A tyrosine sits in a loop near the start of the target, a thioredoxin domain-containing protein from the Terrabacteria group. Around it lies a site rich in lysines and other tyrosines, spread over loops and a helix, and the binder is a nanobody. Nothing here is measured in a laboratory: every structure is modelled, and every outcome is a computed judgment of the interface.

Target sequence: MTEYPKKDFTTGRSIVLLYGGYQNNCNITLSMLYDIEKRHSNINFIKVNTSKYYKVKEKYQIHILPTILYFRDGNLIDKLKGPFNYHQIEQMIQRS

Starting nanobody: EVQLVESGGGLVQAGGSLRLSCVASGITLGDFGMAWYRQPPGNERDWVATIFRGSTDYADSVKGRFTVSRDNAKNTLYLQMNSLEPEDTATYYCWDVDYLIWGQGTLVTVSS

Modelled complex:
């Protein structure tokens, strides 16, 4: 996964993990997303530290972390509030 | 309304230098992070550099050659590009990392 802003989410398909604060469950989430990324080479997997880039959280009105946002061509088309599992993420990808 | 306008692109010989500017309106650059991206002809847009509250970070391919900076009085982001190579040929875009806004781009062509 790529750390924002080293990759943007304005083109193509992007899965964006919003994370931050003192939450410890980020490692489990990251491990899960690394595994899913290997099966979806046509999707950009991006992580955003919202302690630093907090306005990204505000723009999409996200109040619970971690949260996954799913973008297509810069448009937010789905989101998953944590906690989540492999099936929920794969189903989100397939529904789009 | 928030707008970003890049300028300073052009044709330069390899080994040369250019300074790109990005003028912002509708926001104050000093409060937020900014980035430079570039899109080589026929390729995806690649990250080049970020400035956030005085901290800077660079892509490995440009470290030591490019410098990002800003002038808060002029609400302007700069990219100083030195030791230019043909591989630096691209359209360069500024990006507001918080407002998620692109500029229009400025073309840089580096000839050998």
């Amino acid at each position: 996964m790529t750390e924002y802003p080293k990759k943007d989410f304005t083109t193509g398909r992007s899965i964006v993990l919003l994370y931050g604060g003192y939450q410890n469950n980020c490692n489990i989430t990251l491990s899960m997303l690394y595994d899913i990324e290997k099966r979806h080479s046509n999707i950009n997997f991006i992580k955003v530290n919202t302690s630093k880039y907090y306005k990204v959280k505000e723009k999409y009105q996200i109040h619970i972390l971690p949260t996954i946002l799913y973008f297509r061509d810069g448009n937010l088309i789905d989101k998953l509030k944590g906690p989540f599992n492999y099936h929920q993420i794969e189903q989100m990808i397939q529904r789009s | 309304e928030v707008q970003l306008v890049e300028s300073g692109g052009g044709l330069v010989q390899a080994g040369g230098s250019l300074r790109l500017s990005c003028v912002a309106s509708g926001i104050t650059l000093g409060d937020f992070g900014m980035a430079w991206y570039r899109q080589p002809p026929g390729n995806e847009r690649d990250w080049v550099a970020t400035i956030f509250r005085g901290s800077t970070d660079y892509a490995d391919s440009v470290k030591g050659r490019f410098t990002v900076s800003r002038d808060n009085a002029k609400n302007t982001l700069y990219l100083q590009m030195n030791s230019l190579e043909p591989e630096d040929t691209a359209t360069y875009y500024c990006w507001d990392v918080d407002y998620l806004i692109w500029g229009q781009g400025t073309l840089v062509t580096v000839s050998s």

Numbering runs sequentially along each chain, with no antibody scheme, and substitutions always belong to the binder. That tyrosine is the target's Tyr4, met by binder Trp95, Val97 and Leu100 in CDR3. From the framework, Tyr37, Glu44, Trp47 and Trp102 line the target's loop from Pro5 to Thr10. Each candidate is compared with the reference, the best design so far, beginning with this one.

What does G33A+F52I+Y99D do? Binder Gly33 in CDR1 has no lasting contact, Phe52 in CDR2 rests on target Lys52 and Tyr53, and Tyr99 in CDR3 grazes target Lys55 and Lys59. The candidate comes out far behind in the prediction. No reliable binding mode emerges, so the contacts offer no explanation.

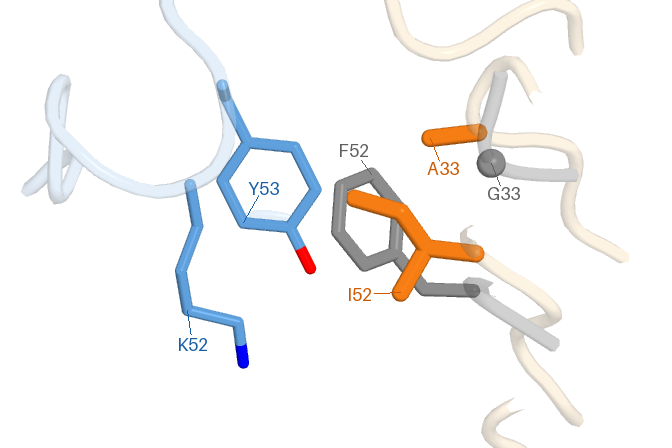
F52I and G33A near target Lys52 and Tyr53, with old side chains gray, new ones orange and target residues blue. Here and below, any dashes link polar atoms that lie close in one sampled model; some don't hold up in repeat predictions, and the text doesn't count them.

How does G33A+Y99D+L100Q fare? Alongside the same changes at 33 and 99, it replaces binder Leu100, which lies against target Tyr4, Phe9, Lys59 and Tyr60. This too finishes far behind, with its placement uncertain. Both candidates share G33A and Y99D, but neither separates their effects.

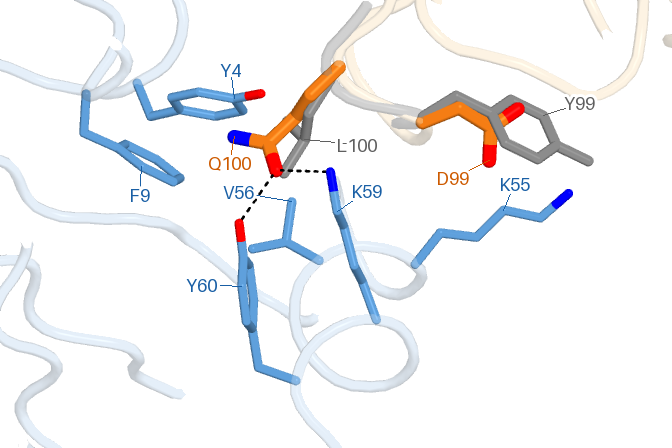
L100Q and Y99D with target Tyr4, Phe9, Lys59 and Tyr60.

What happens in CDR1 with T28N+L29F+F32Y? Binder Thr28 and Leu29 make no regular contact, while Phe32 leans on target Lys55. The prediction comes out about level, and the reference stays. Tyr32 keeps that packing and adds a hydrogen bond to the lysine, while Asn28 and Phe29 remain uninvolved. A bond to a flexible, probably exposed lysine may offer little that water does not.

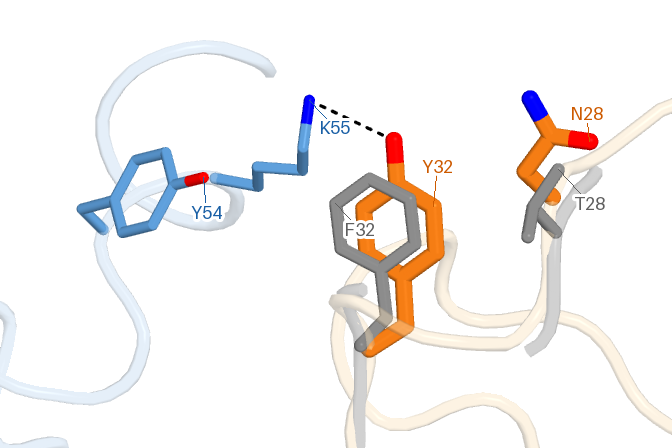
F32Y and T28N with target Tyr54 and Lys55.

What about F52I+Y99D+L100Q? Binder Phe52 covers target Lys52 and Tyr53, Tyr99 skims target Lys55 and Lys59, and Leu100 sits among the target's aromatic rings. This combination comes out ahead in the prediction and becomes the reference, carrying all three substitutions forward.

Ile52 keeps the phenylalanine's partners, Asp99 makes a backbone hydrogen bond with target Lys59, and Gln100 hydrogen-bonds to target Tyr4 and Tyr60 while packing against Phe9. Elsewhere, binder Arg53 gains a bond to the backbone of target Lys52, and Trp95 reaches target Asp8. An amide plausibly suits a spot edged with tyrosine hydroxyls, and an acid suits nearby lysines, though the credit is shared.

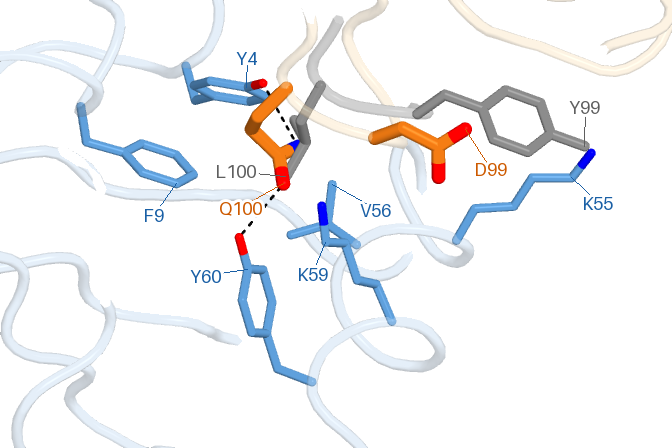
L100Q and Y99D beside target Tyr4, Phe9, Lys59 and Tyr60.

Where does F32T+G33A+R53G land? Binder Phe32 now only brushes target Lys55 and Gly33 is free of contacts, while Arg53 in CDR2 bonds to the backbone of target Lys52 and rests on Tyr54. It lands far behind in the prediction, with no dependable arrangement. Losing the arginine's hold is one possible cause.

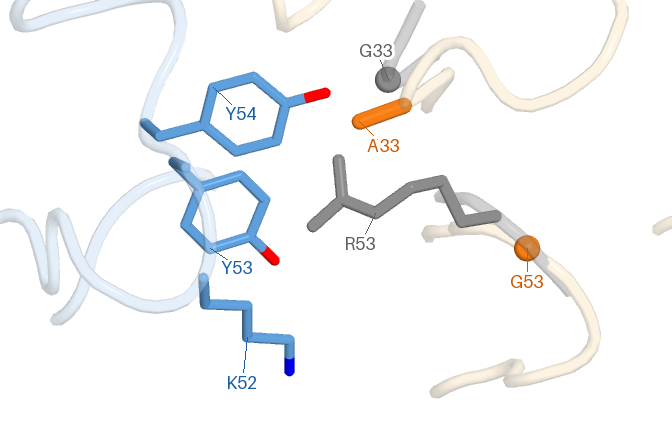
R53G and G33A with target Lys52, Tyr53 and Tyr54.

What follows from F32W+V97I+Q100E? Binder Phe32 is peripheral, but Val97 fits against target Tyr4, Pro5 and Tyr53, with a backbone hydrogen bond to Tyr4, and Gln100 bonds to target Tyr4 and Tyr60. The prediction puts it far behind and cannot place it reliably. Isoleucine may crowd the valine's niche, and glutamate would put a charge among the rings while giving up the amide's ability to donate hydrogen bonds.

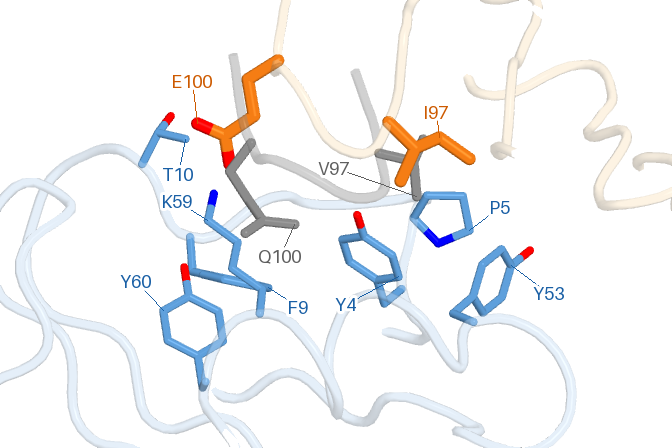
Q100E and V97I with target Tyr4, Pro5, Tyr53 and Tyr60.

How does F32Y+T50I+D57L compare? Binder Phe32 grazes target Lys55. In CDR2, Thr50 sits on target Pro5, and Asp57, initially salt-bridged to target Lys6, now just reaches it. The candidate trails by a wide margin, without a settled orientation. Since F32Y appeared in a level candidate, suspicion falls more on the extra bulk beside the proline or the lost acid.

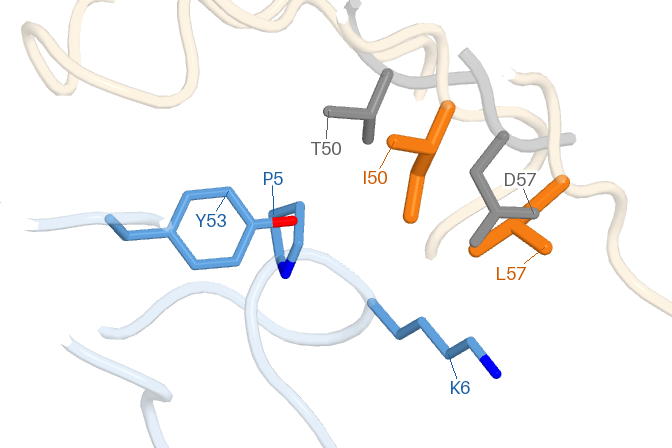
T50I and D57L with target Pro5, Lys6 and Tyr53.

What is the effect of F32W+T50R+V97H? Binder Phe32 skims target Lys55, while Thr50 and Val97 both press on target Pro5. It comes out far behind, and the modelled complex is unreliable. All three replacements are larger, and arginine and histidine may be too bulky and polar beside a proline ring.

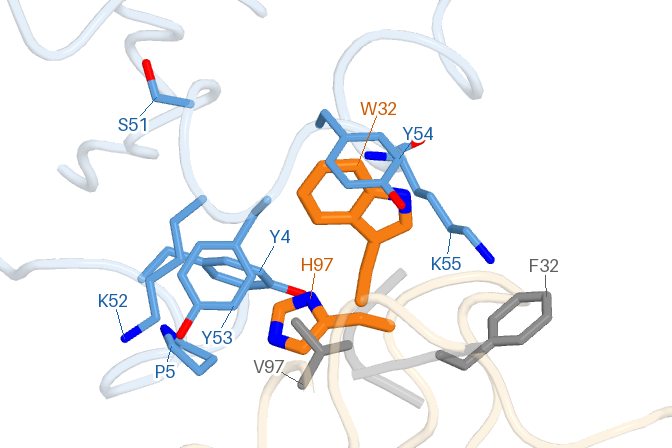
V97H and F32W, laid onto the reference pose, with target Tyr4, Pro5, Tyr53 and Lys55.

What does L29V+R53G+S55D bring? Binder Leu29 is out of contact, Arg53 engages target Lys52 and Tyr54, and Ser55 in CDR2 brushes target Lys52. The candidate comes out plainly behind in the prediction. Gly53 loses the arginine's contacts, Val29 makes none, and Asp55 still only grazes the lysine. The missing arginine is the likeliest reason, as it is the one visible loss.

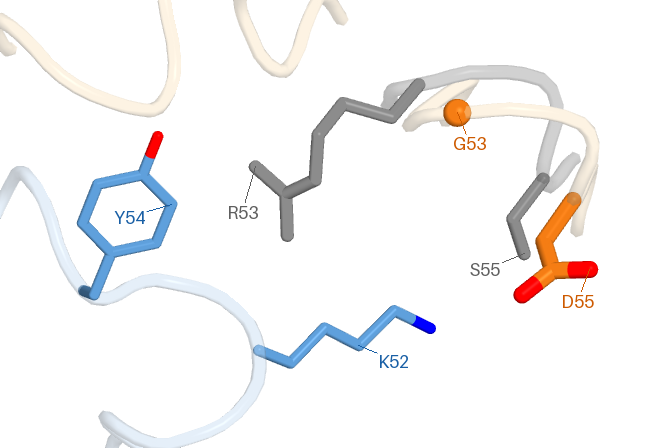
R53G and S55D with target Lys52 and Tyr54.

And T50L+I52T+V97F? Binder Thr50, Ile52 and Val97 together cover target Pro5 and Tyr53, with Val97 also holding target Tyr4. The result is far behind, with no clear docking. Phenylalanine and leucine may overfill this patch, while threonine at 52 offers less nonpolar surface.

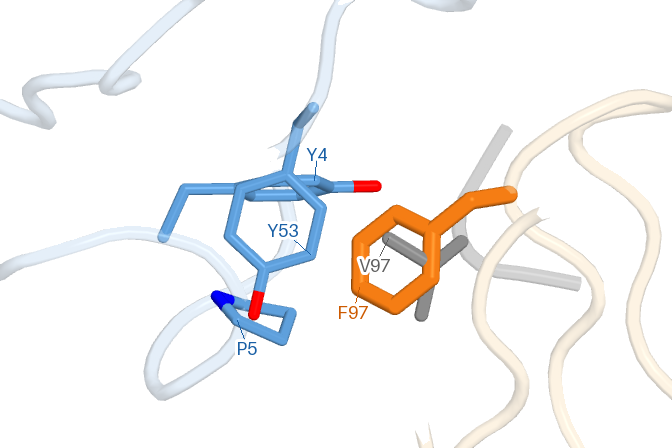
V97F, laid onto the reference pose, with target Tyr4, Pro5 and Tyr53.

How does T28N+F32T+G33A perform? In CDR1, binder Thr28 and Gly33 have no lasting partners, and Phe32 lightly touches target Lys55. The candidate comes out far ahead in the prediction, and all three substitutions pass into the new reference.

Ala33 now packs against target Tyr53, while Asn28 and Thr32 make no persistent contact. The added methyl group may fill a small gap beside the ring. Yet G33A also appeared in three candidates that fell far behind, so any benefit depends on its surroundings. The closest of those also had F32T, but lacked Asn28 and had lost Arg53.

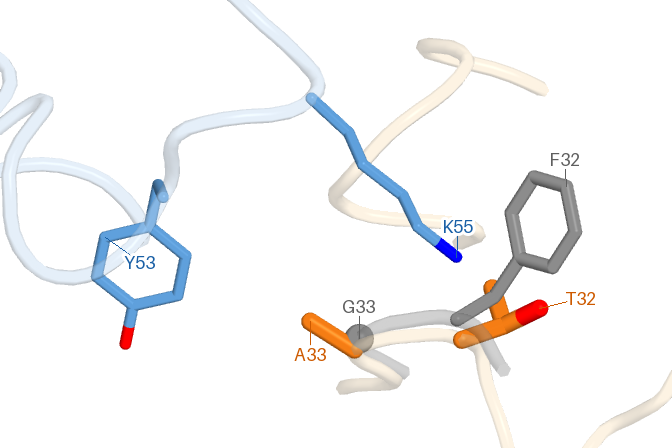
F32T and G33A with target Tyr53 and Lys55.

What comes of A33G+V97H+D98L? Binder Ala33 touches target Tyr53, Val97 nestles against target Tyr4, Pro5 and Tyr53, and Asp98 in CDR3 lies along target Lys55. It falls far behind, and its position is undetermined. Removing the methyl, disturbing the valine's fit and taking an acid from beside a lysine could each contribute.

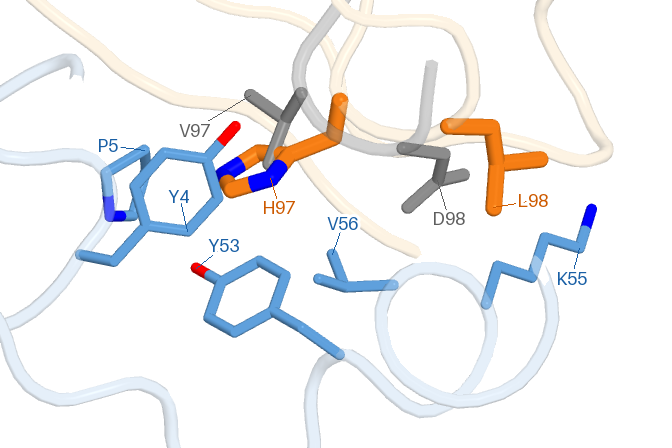
V97H and D98L, laid onto the reference pose, with target Tyr4, Pro5, Tyr53 and Lys55.

How does the prediction treat A33S+T50L+I52L? Binder Ala33 and Ile52 share target Tyr53, Ile52 also meets target Lys52, and Thr50 rests on target Pro5. It places the candidate far behind, with no trustworthy complex. These are modest chemical changes, which suggests that the patch is sensitive to shape, including where a side chain branches.

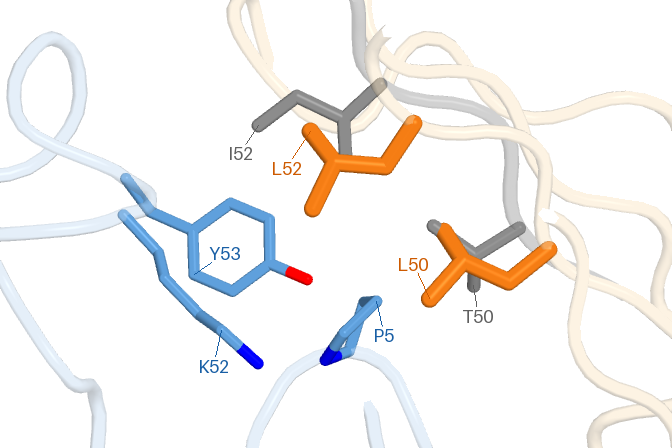
I52L and T50L with target Pro5, Lys52 and Tyr53.

What does D31Y+D96Y+D98L change? Binder Asp31 in CDR1 has a backbone hydrogen bond with target Lys55, Asp96 in CDR3 grazes target Tyr4, and Asp98 lies against the same lysine. The candidate ends far behind and finds no definite seat. Three negative charges disappear opposite a lysine-rich surface, which probably weakens the predicted attraction.

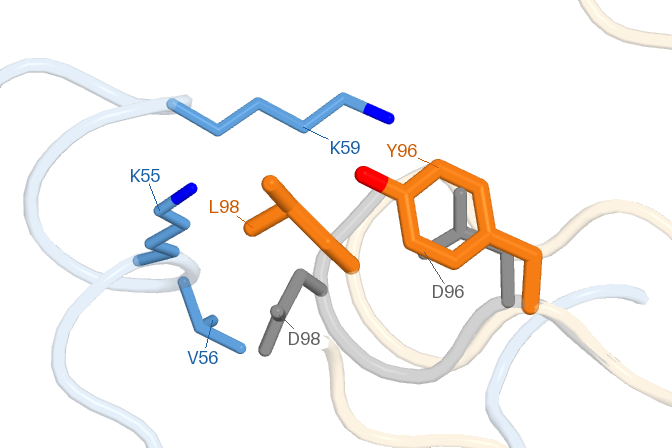
D98L and D96Y with target Lys55, Val56 and Lys59.

Where does D31V+T50D+D96Y stand? Binder Asp31 bonds with target Lys55 through backbone, Thr50 meets target Pro5, and Asp96 brushes target Tyr4. It stands far behind in the prediction, its binding mode unresolved. Two acids go, and the new one would face a proline, which offers no compensating charge.

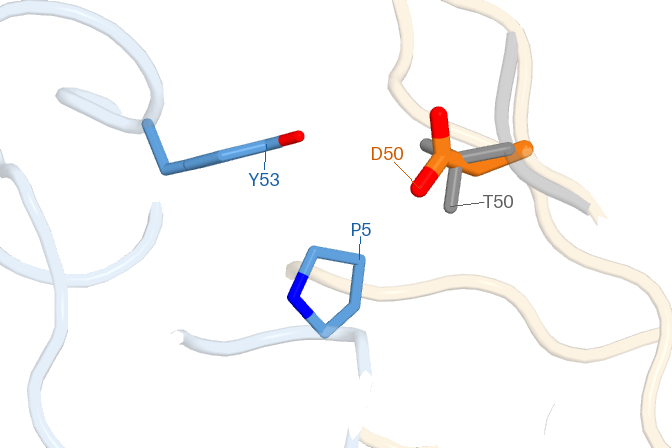
T50D, laid onto the reference pose, with target Pro5 and Tyr53.

What happens to CDR3 with D96S+D98A+D99Y? Binder Asp96 skims target Tyr4, Asp98 rests on target Lys55, and Asp99 makes its backbone bond with target Lys59. This comes out far behind, with no convincing fit. The starting design docks with Tyr99, so the combined loss of charge, or an altered loop shape, seems a likelier cause than that ring alone.

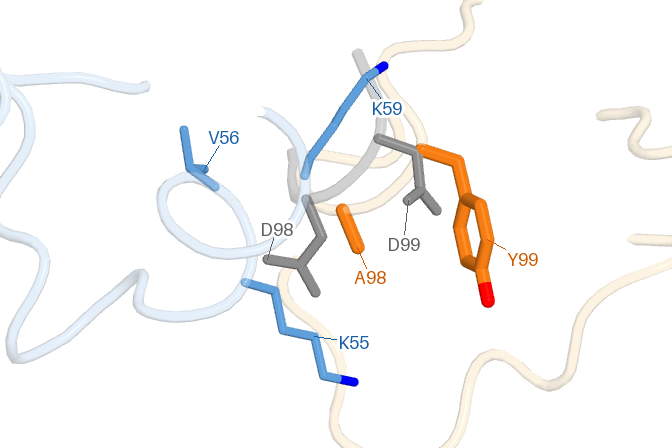
D98A and D99Y with target Lys55, Val56 and Lys59.

How does R53M+W95D+V97F turn out? Binder Arg53 now only grazes target Lys52 and Tyr54. Trp95 hydrogen-bonds to target Tyr4 and spans Tyr4, Asp8 and Thr10, while Val97 holds Tyr4 too. The prediction leaves it far behind and cannot fix its position. Aspartate at 95 would remove a broad packing surface and bring like charge near target Asp8, and phenylalanine may again be too large.

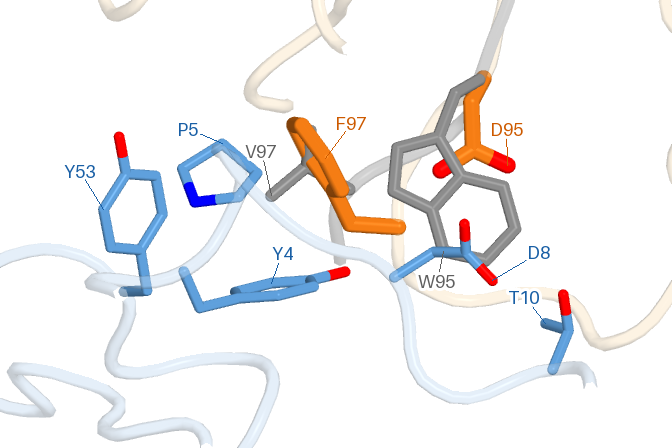
V97F and W95D, laid onto the reference pose, with target Tyr4, Pro5, Asp8 and Thr10.

What results from G30S+A33D+S55G? Binder Gly30 in CDR1 and Ser55 in CDR2 have no regular partners, while Ala33 sits against target Tyr53. The candidate comes out far behind, with its docking in doubt. A carboxylate pressed against the ring is a plausible cause, although exchanging glycines could also reshape the loops.

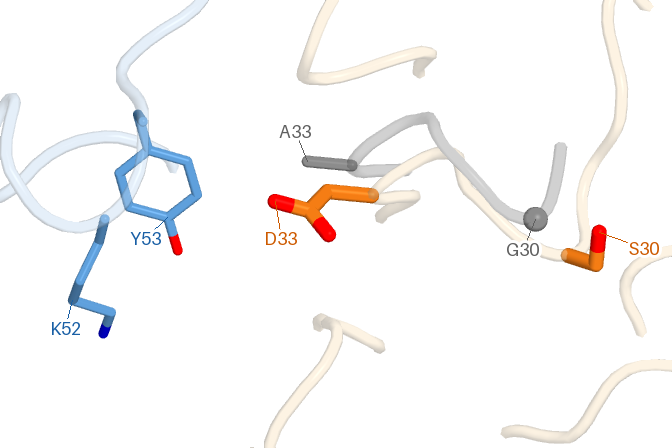
A33D and G30S with target Lys52 and Tyr53.

The best design overall is T28N+F32T+G33A+F52I+Y99D+L100Q, which comes out far ahead of the start and has a confidently predicted interface.

Final nanobody: EVQLVESGGGLVQAGGSLRLSCVASGINLGDTAMAWYRQPPGNERDWVATIIRGSTDYADSVKGRFTVSRDNAKNTLYLQMNSLEPEDTATYYCWDVDDQIWGQGTLVTVSS

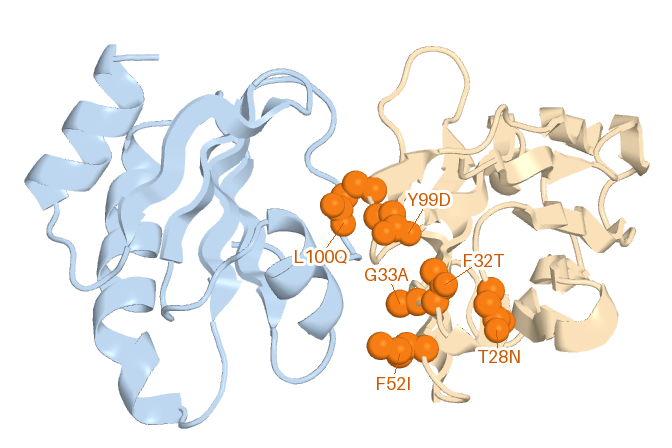
The whole final complex, with the target pale blue, the binder pale orange and side chains that differ from the start as orange spheres.

Because substitutions always come in groups, the preferences at single positions are inferences. The predictions favor enclosing target Tyr4 with a broad aromatic at binder position 95, a compact valine at 97 and a neutral amide at 100 that also bonds to target Tyr60. Against target Pro5 and Tyr53, they favor small or beta-branched side chains: binder Ala33, Thr50 and Ile52. The framework supplies contacts that no candidate alters, with Tyr37 bonding to the target loop's backbone, Glu44 pairing with target Lys7, Trp47 resting on target Lys6, and Trp102 covering target Asp8 and Thr10.

Around this core, the predictions favor keeping binder Asp31, Asp57, Asp98 and Asp99 near the target's lysines, and retaining Asp96 and Arg53, while position 32 needs no aromatic ring. They disfavor extra bulk at 50 or 97, charge against the target's proline and aromatic rings, and stripping several acids from a binder that faces so many lysines.